# Side-chain preferences of a minibinder against MntR

The target was the transcriptional regulator MntR from Alphaproteobacteria, possibly just one domain of it: MRKPAAERPLPPADDHAARFARQREADRSATAEDYVELIADLIREENEARAVDLARRMGVSQATVNATIGRLQRDGLVETKPYRGLFLTEAGQAMATAAKTRHDLVVRFLIAVGLDPETAEEDAEGLEHHASDKALAAFARFLETRSSGGE

The starting design was a 64-residue minibinder: GKLTKKEQIRFSQMLAEGAFAAFDAHELRIRGEITEEEFRSMLDVVDAMLESAVEFARRAKAAN

Folding the sequences together gives this model.
């Protein structure tokens, strides 16, 4: 009698596909948030947002940016105007505001736990899309109860 | 170095666990279910949990 391998069994195929689909959607959502936040920042600081500026600051190809912008337009987050570049819809602006609030919260929390401001900014960029809503609420509560956590 | 995606997730989870523990300690204290001394003890554990998360991130970056 051959001893079965002591490996974890595969989940049912539909469940396994659902796990990958959730991962892809999470990645798309994180990308959308980064884009709308950057567009909002560019409009605020430079009065315009153009695809070439997004490609430069995001460190990705123009083709990648153009594909992403097309997706964001279909999702109702971004619009283009001839000769004026990129603009946020009301939904896009709401997303950008929420993403900036979340970014700032994570930075403040990391400073409160002992990171210097520069490290906190760098770590927040990678971390902010992986923290659940429950975790973010816990970070906010932590800062409130400490009142000294970098406020 | 930078944290890998897996390390970012692990770091986020460690931070969240510390933040949840702090919240729980405050709730117990507000409800009067623990003494002030017990509350301080729980916060010391929370601080240790958060220090461990920061140290994990530091070591992971150095290894990458």
């Amino acid at each position: 009698m051959r001893k079965p391998a002591a490996e974890r069994p595969l989940p049912p195929a539909d469940d396994h596909a659902a796990r990958f689909a959730r991962q892809r959607e999470a990645d798309r959502s994180a990308t959308a948030e980064d884009y709308v936040e950057l567009i909002a920042d560019l409009i605020r600081e430079e009065n315009e947002a153009r695809a070439v500026d997004l490609a430069r600051r995001m460190g990705v190809s123009q083709a990648t940016v153009n594909a992403t912008i097309g997706r964001l337009q279909r999702d109702g987050l971004v619009e283009t105007k001839p000769y004026r570049g990129l603009f946020l819809t009301e939904a896009g602006q709401a997303m950008a505001t929420a993403a900036k609030t979340r970014h700032d919260l994570v930075v403040r929390f990391l400073i409160a736990v002992g990171l210097d401001p520069e490290t906190a900014e760098e770590d927040a960029e990678g971390l902010e899309h992986h923290a659940s809503d429950k975790a973010l609420a816990a970070f906010a509560r932590f800062l409130e109860t400490r009142s000294s956590g970098g406020e | 170095g930078k944290l890998t995606k897996k390390e970012q997730i692990r770091f986020s989870q460690m931070l969240a666990e510390g933040a949840f523990a702090a919240f729980d300690a405050h709730e117990l204290r507000i409800r009067g279910e623990i003494t002030e001394e017990e509350f301080r003890s729980m916060l010391d554990v929370v601080d240790a949990m958060l220090e461990s998360a920061v140290e994990f991130a530091r070591r992971a970056k150095a290894a990458n």

The site on MntR was mostly helical. It included a hydrophobic patch around Phe109, Leu110, Val113, Leu127, Phe139 and Phe142, along with polar residues such as Asp27, Asp123, His130, Arg141 and Thr145. The binder met this surface mainly with helix 1, with further contacts from helix 2.

All structures and binding outcomes here were computed, not measured. Each mutant was compared with the reference, meaning the best design up to that point, which at first was the starting design.

## The hydrophobic patch and the Thr145 edge

Changing binder Leu50 to Pro gave a mutant predicted to bind far more weakly. From helix 2, the leucine had rested against target Val113 and Phe142, whereas the mutant could not be placed reliably on MntR. Proline lacks the backbone NH needed for helical hydrogen bonding, so it may have disturbed the helix as well as removing a hydrophobic contact.

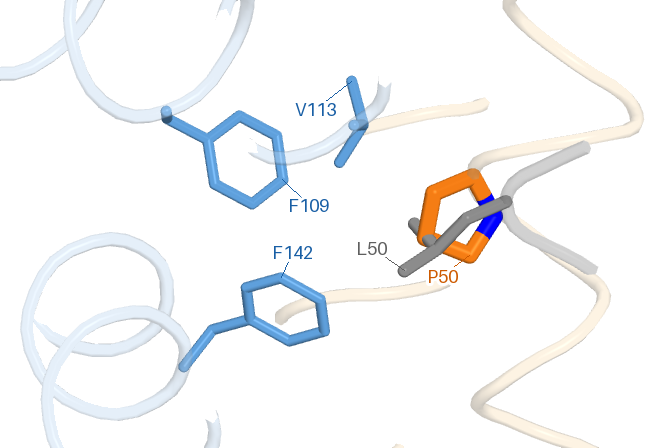
Binder Leu50 to Pro, with the old side chain in gray, the new one in orange, and target Phe109, Val113 and Phe142 in blue. Each close-up shows one of several predicted models, with close polar atoms joined by dashes; the text goes by what most predictions agree on, which may be fewer bonds.

His26 to Phe, toward the end of binder helix 1, was expected to hurt badly. The histidine had packed against target Thr145, and no dependable binding arrangement emerged with phenylalanine. The change kept a flat ring but enlarged it and removed its nitrogens, so either size or polarity could have mattered.

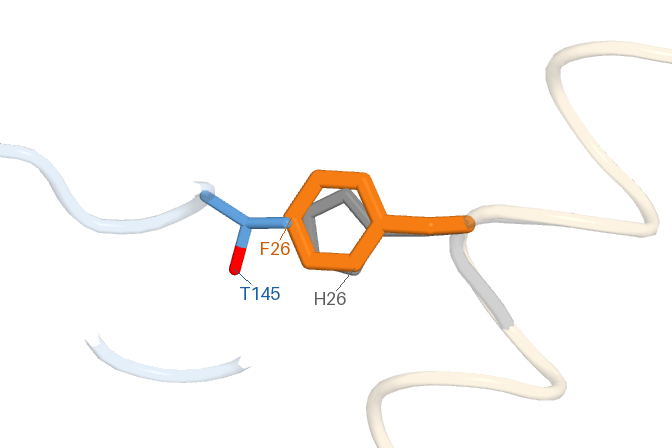
Binder His26 to Phe, overlaid on the reference pose beside target Thr145.

With Leu50 to Val, the design was expected to be a much weaker binder. Its position became uncertain, leaving no clear counterpart to leucine's contacts with target Val113 and Phe142. Valine is hydrophobic too, but it is shorter, branches next to the backbone and favors helices less. Together with the proline result, this suggested a need for both reach and a well-formed helix.

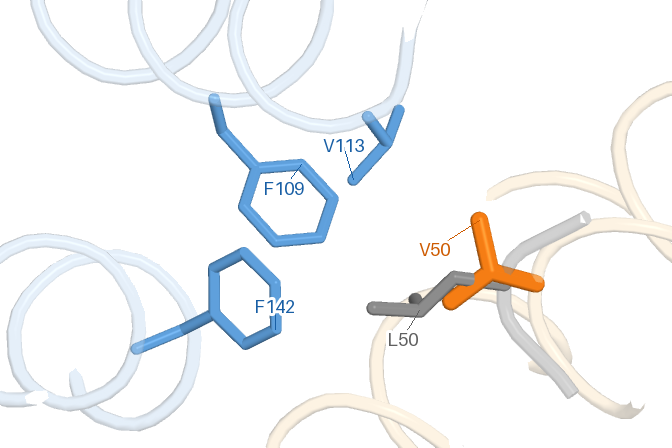
Binder Leu50 to Val near target Phe109, Val113 and Phe142.

The binder Phe11 to Ala mutant was predicted to bind much more weakly. The ring had extended from helix 1 to target Leu110, Asp123 and Leu127, and without it there was no convincing complex. Since alanine suits helices well, the likelier cause was that a methyl group could not cover the same hydrophobic surface.

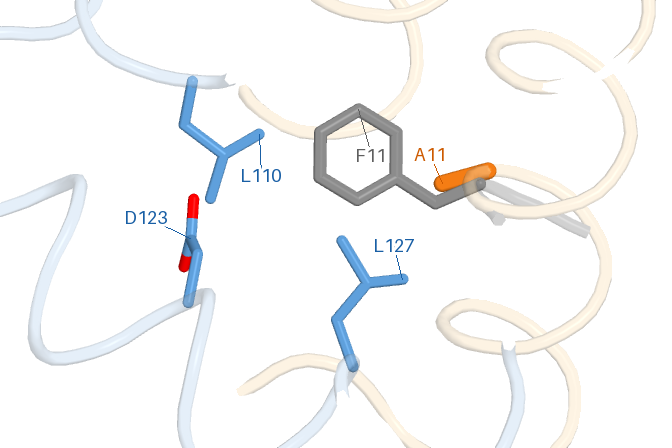
Binder Phe11 to Ala, superimposed on the reference pose with target Leu110, Asp123 and Leu127.

Changing binder His26 to Met was expected to hurt severely. The mutant had no trustworthy placement, so it was unclear whether methionine could take over the contact with target Thr145. A flexible nonpolar chain apparently replaced histidine no better than a rigid nonpolar ring had.

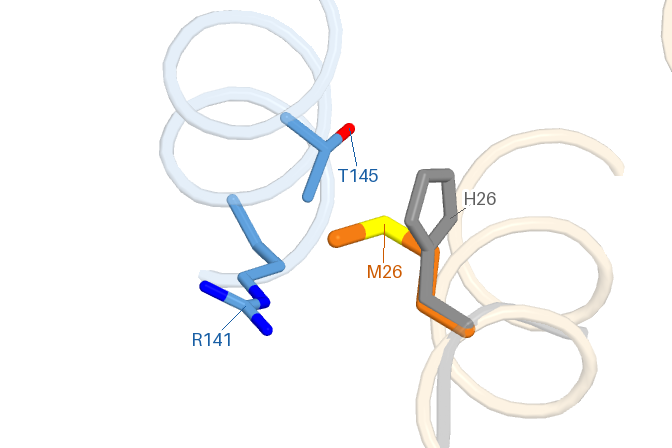
Binder His26 to Met, laid over the reference pose near target Arg141 and Thr145.

## The target surface from Gly126 to Ala138

Binder Phe20 to Leu left predicted binding about the same, and the change was not kept. Leucine lay against target Lys134 and Ala138 just as phenylalanine had, suggesting that this helix 1 position did not require a ring. Elsewhere, binder Asp47 gained a salt bridge to target Arg146, with no evident net benefit.

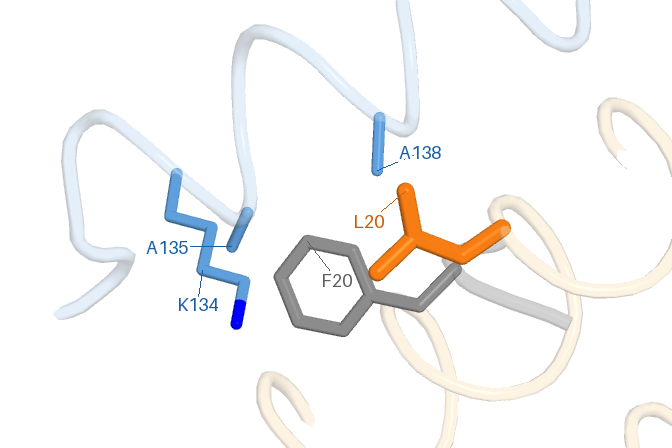
Binder Phe20 to Leu beside target Lys134, Ala135 and Ala138.

Changing Gln8 to Leu, early in binder helix 1, gave a mutant predicted to bind far more tightly, and it became the reference. Glutamine had packed against target Gly126 and His130 and formed a hydrogen bond to that histidine. Leucine gave up the hydrogen bond, kept the packing and also reached target Leu127.

Glycine leaves room on a helix surface, and a nonpolar side chain lying over Gly126 next to Leu127 plausibly fitted better than an amide, which is costly to remove from water. The bridge from binder Asp47 to target Arg146 appeared here too. Because it had also accompanied the neutral Phe20 to Leu change, local packing seemed the better explanation. Leu8 was carried forward.

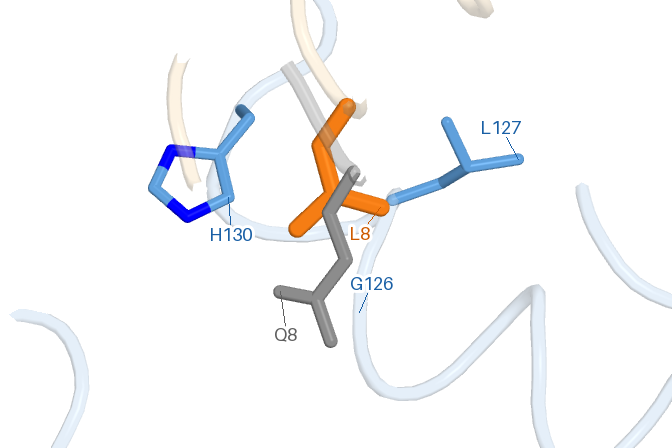
Binder Gln8 to Leu beside target Gly126, Leu127 and His130.

## Polar borders and the middle of helix 1

On the Leu8 reference, Asp47 to Gln in binder helix 2 was expected to hurt greatly. Aspartate had formed the salt bridge to target Arg146, and the glutamine mutant had no well-defined position on the target. Losing the negative charge was a plausible cause, although glutamine is also longer, and this change did not separate the two effects.

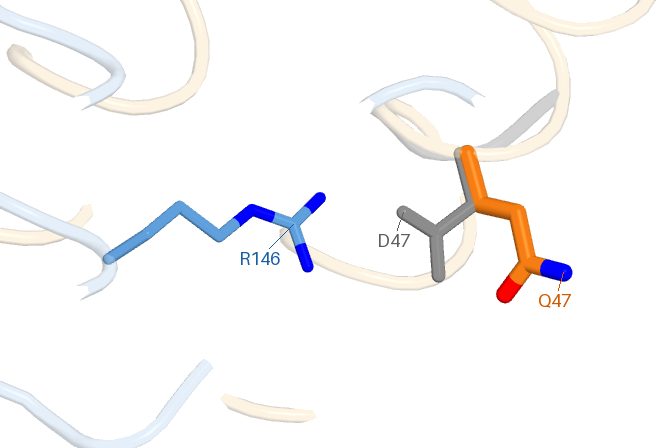
Binder Asp47 to Gln, overlaid on the reference pose with target Arg146.

A far weaker binder was expected from Leu15 to Ile. In the middle of binder helix 1, leucine had nestled against target Phe109 and Phe139, while its isomer yielded no reliable complex. The two have essentially the same volume, which pointed to shape. Moving the branch next to the backbone may have spoiled the fit against those rings or made the helix less favorable.

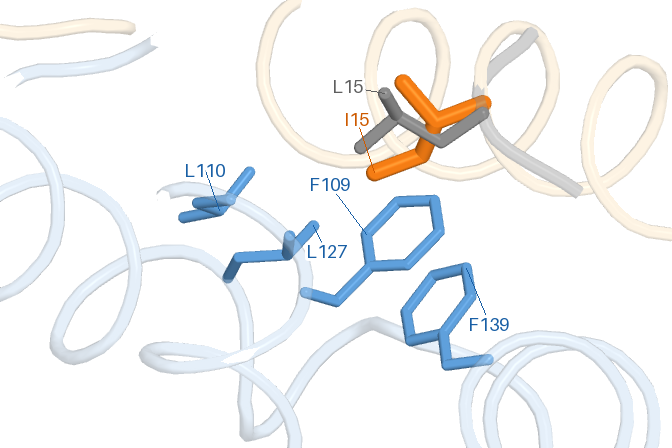
Binder Leu15 to Ile among target Phe109, Leu110, Leu127 and Phe139.

The Ser12 to Val mutant, also in binder helix 1, was predicted to bind much more weakly. Serine had only brushed target Leu127, Ala131, Ala135 and Phe139, and with valine the binding arrangement was unresolved. Those nonpolar neighbors might have seemed to invite a hydrophobic residue, but the space may have been too tight for a branched one.

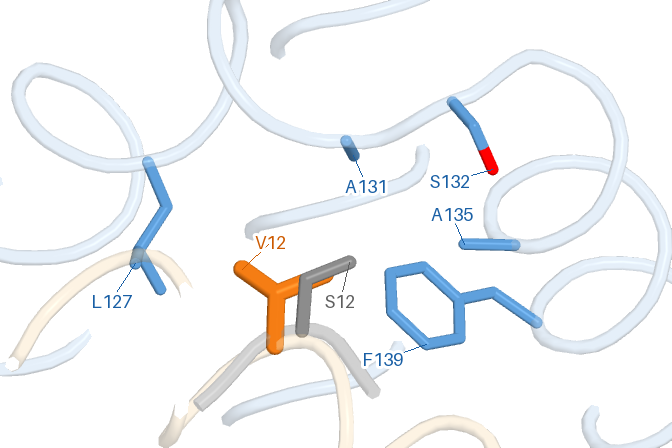
Binder Ser12 to Val with target Leu127, Ala131, Ser132, Ala135 and Phe139.

Near the start of binder helix 1, Lys5 to Thr was expected to hurt substantially. Lysine had made a salt bridge to target Asp27, hydrogen-bonded to Gln23 and leaned on His130. The mutant could not be positioned with confidence. Being short and uncharged, threonine probably could supply neither the ion pair nor the packing of lysine's long stem.

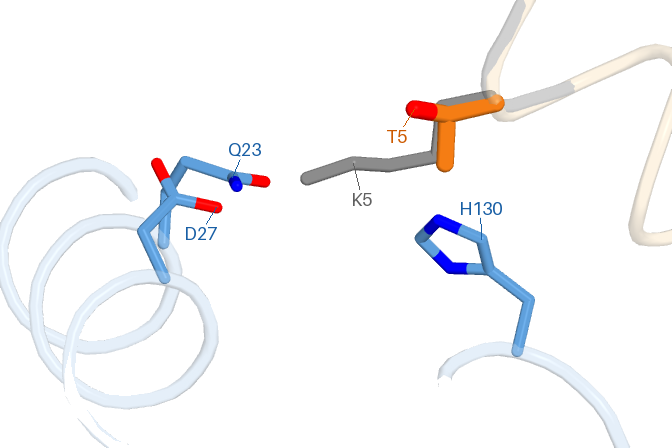
Binder Lys5 to Thr, superimposed on the reference pose near target Gln23, Asp27 and His130.

Phe39 to Lys, in binder helix 2, was predicted to bind more weakly. Phenylalanine had made no consistent contact with MntR, and lysine merely grazed target Glu151, so the contacts did not explain the loss. An effect on the binder's own fold was one possibility.

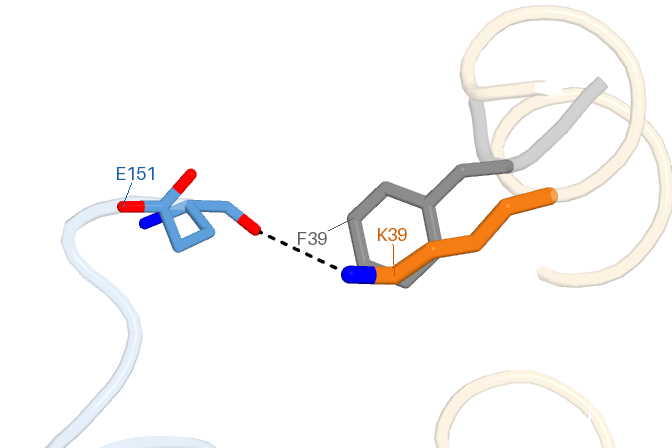
Binder Phe39 to Lys near target Glu151.

## The ring side chains along helix 1

Changing binder Phe20 to Tyr was expected neither to help nor to hurt appreciably, and the reference stayed as it was. Tyrosine retained the contacts with target Lys134 and Ala138. As with leucine earlier, the position appeared to accept a different bulky side chain, and the added hydroxyl brought no clear advantage.

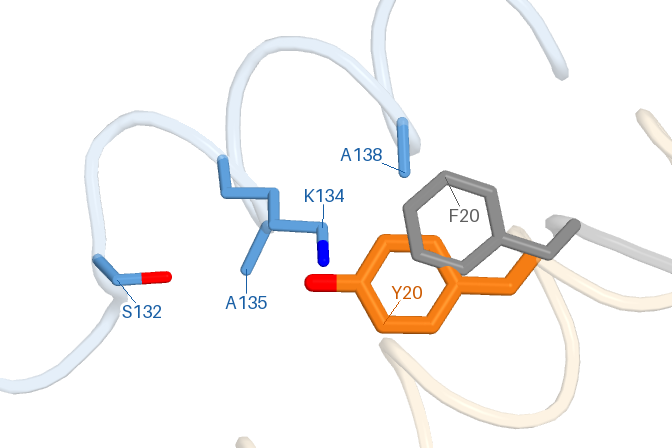
Binder Phe20 to Tyr with target Ser132, Lys134, Ala135 and Ala138.

With binder His26 to Tyr, the design was predicted to bind far more weakly. Tyrosine still sat against target Thr145, as histidine had, so the contacts alone did not account for the drop. A polar group on a larger ring was evidently not enough, hinting that histidine's particular size or nitrogen placement mattered.

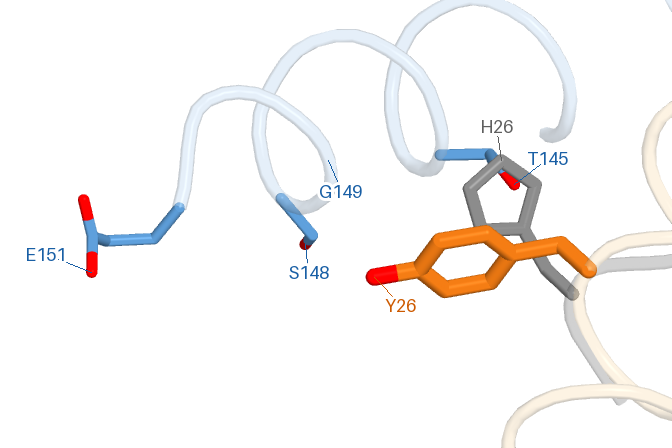
Binder His26 to Tyr near target Thr145, Ser148, Gly149 and Glu151.

The Phe11 to Leu mutant was expected to be a much weaker binder. In the reference, binder Phe11 had touched target Asp123 and Leu127, but leucine kept only Leu127. A new contact between binder Val54 and target Val113 did not make up the difference. Taken with the alanine result, this suggested that position 11 depended on the broad surface of the ring.

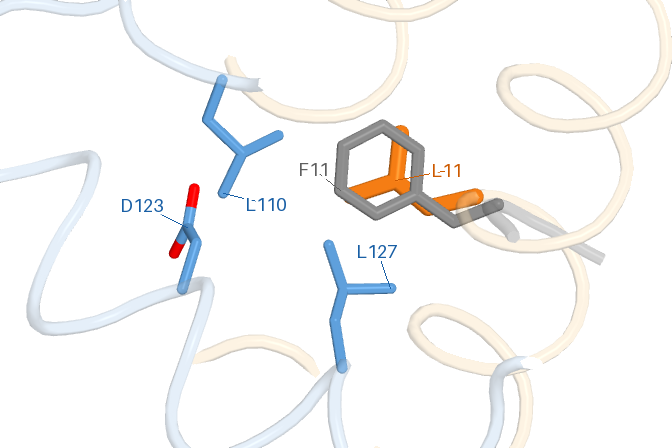
Binder Phe11 to Leu beside target Leu110, Asp123 and Leu127.

Trimming binder His26 to Ala was expected to hurt a great deal. Where histidine had met target Thr145, the alanine mutant offered no credible complex to inspect. Excess bulk was therefore unlikely to explain every loss at this position, because a small side chain also fared poorly.

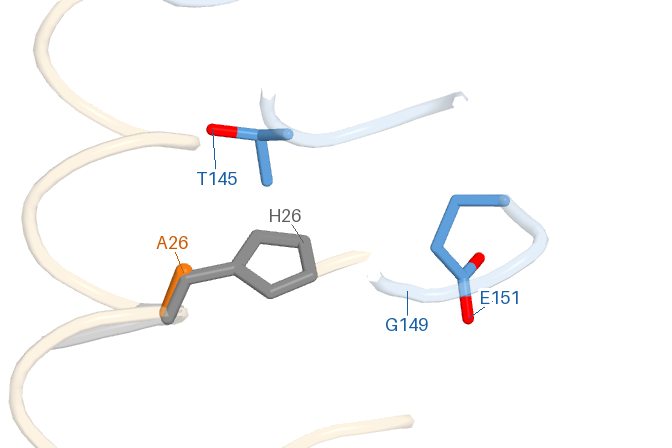
Binder His26 to Ala, laid over the reference pose with target Thr145, Gly149 and Glu151.

Binder His26 to Phe, this time with Leu8 present, was again predicted to bind far more weakly. The arrangement with histidine against target Thr145 gave way to an uncertain one. The improvement near the other end of helix 1 had apparently not made this position more forgiving.

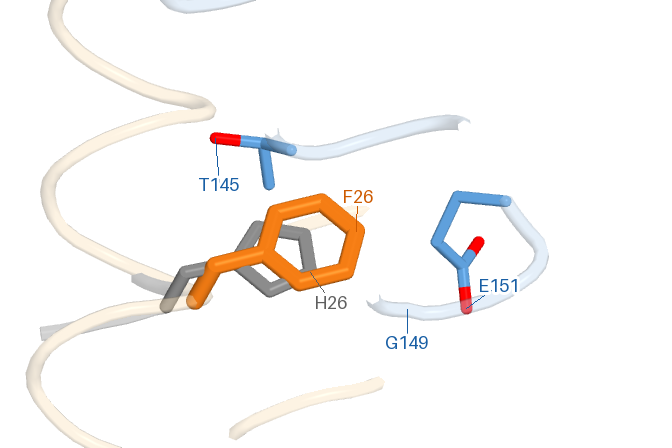
Binder His26 to Phe, overlaid on the reference pose with target Thr145, Gly149 and Glu151.

The Phe23 to Asp mutant was expected to be a stronger binder, and it became the reference. Binder Phe23 had packed against target Arg141, whereas aspartate formed a salt bridge with it. An aromatic ring can interact favorably with arginine, but an opposite charge seemed the better partner here.

Contacts also shifted along helix 1. Binder Ser12, Ala19 and Phe20 gained packing against target His130, Phe139 and Ala135, respectively, while binder Leu8, Ala16 and Ala19 lost their respective contacts with target His130, Ala135 and Phe109. Some of the gain may therefore have come from the helix settling differently.

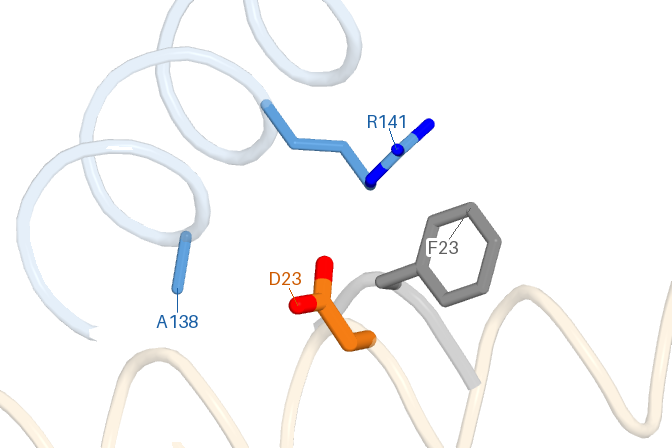
Binder Phe23 to Asp beside target Ala138 and Arg141.

## The interface as a whole

The best design combined Gln8 to Leu with Phe23 to Asp and was predicted to bind far more tightly than the starting design.

Its sequence was: GKLTKKELIRFSQMLAEGAFAADDAHELRIRGEITEEEFRSMLDVVDAMLESAVEFARRAKAAN

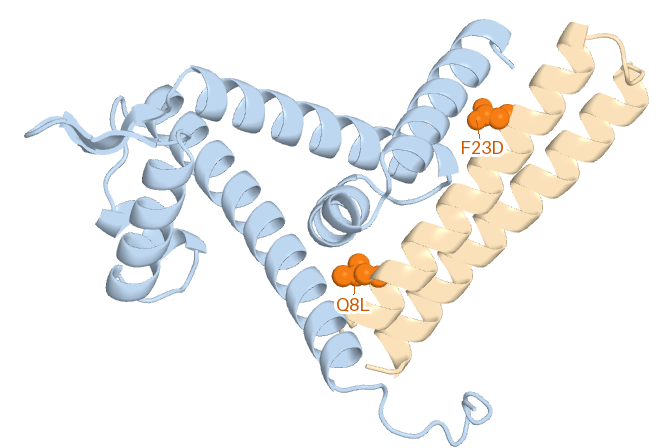
The whole final complex, with MntR in pale blue, the binder in pale orange, and the changed side chains Leu8 and Asp23 as orange spheres.

For this target, the predictions favored a closely fitted hydrophobic center. That meant binder Leu8 over target Gly126 and Leu127, the ring of binder Phe11 against target Leu110, Asp123 and Leu127, binder Leu15 against target Phe109 and Phe139, and binder Leu50 against target Val113 and Phe142. Nearby, small serine was preferred to valine at binder position 12, while position 20 accepted phenylalanine, leucine or tyrosine.

Around that center, the predictions favored complementary charges, with binder Lys5, Asp23 and Asp47 suited to target Asp27, Arg141 and Arg146, respectively. The Asp47 bridge was the least certain, since it was not among the final design's steady contacts. Binder Lys61 also paired with target Asp123 but was never varied. Opposite target Thr145, binder His26 was preferred to every replacement tried, for reasons that remained unclear.

The changes to avoid, according to the predictions, were shrinking binder Phe11, putting proline at position 50, placing beta-branched residues at 5, 12, 15 or 50, replacing His26, and exchanging Asp47 for glutamine or Phe39 for lysine. Hydrophobicity alone was a poor guide, because the modelled site favored particular shapes at its center and matching charges at its edges.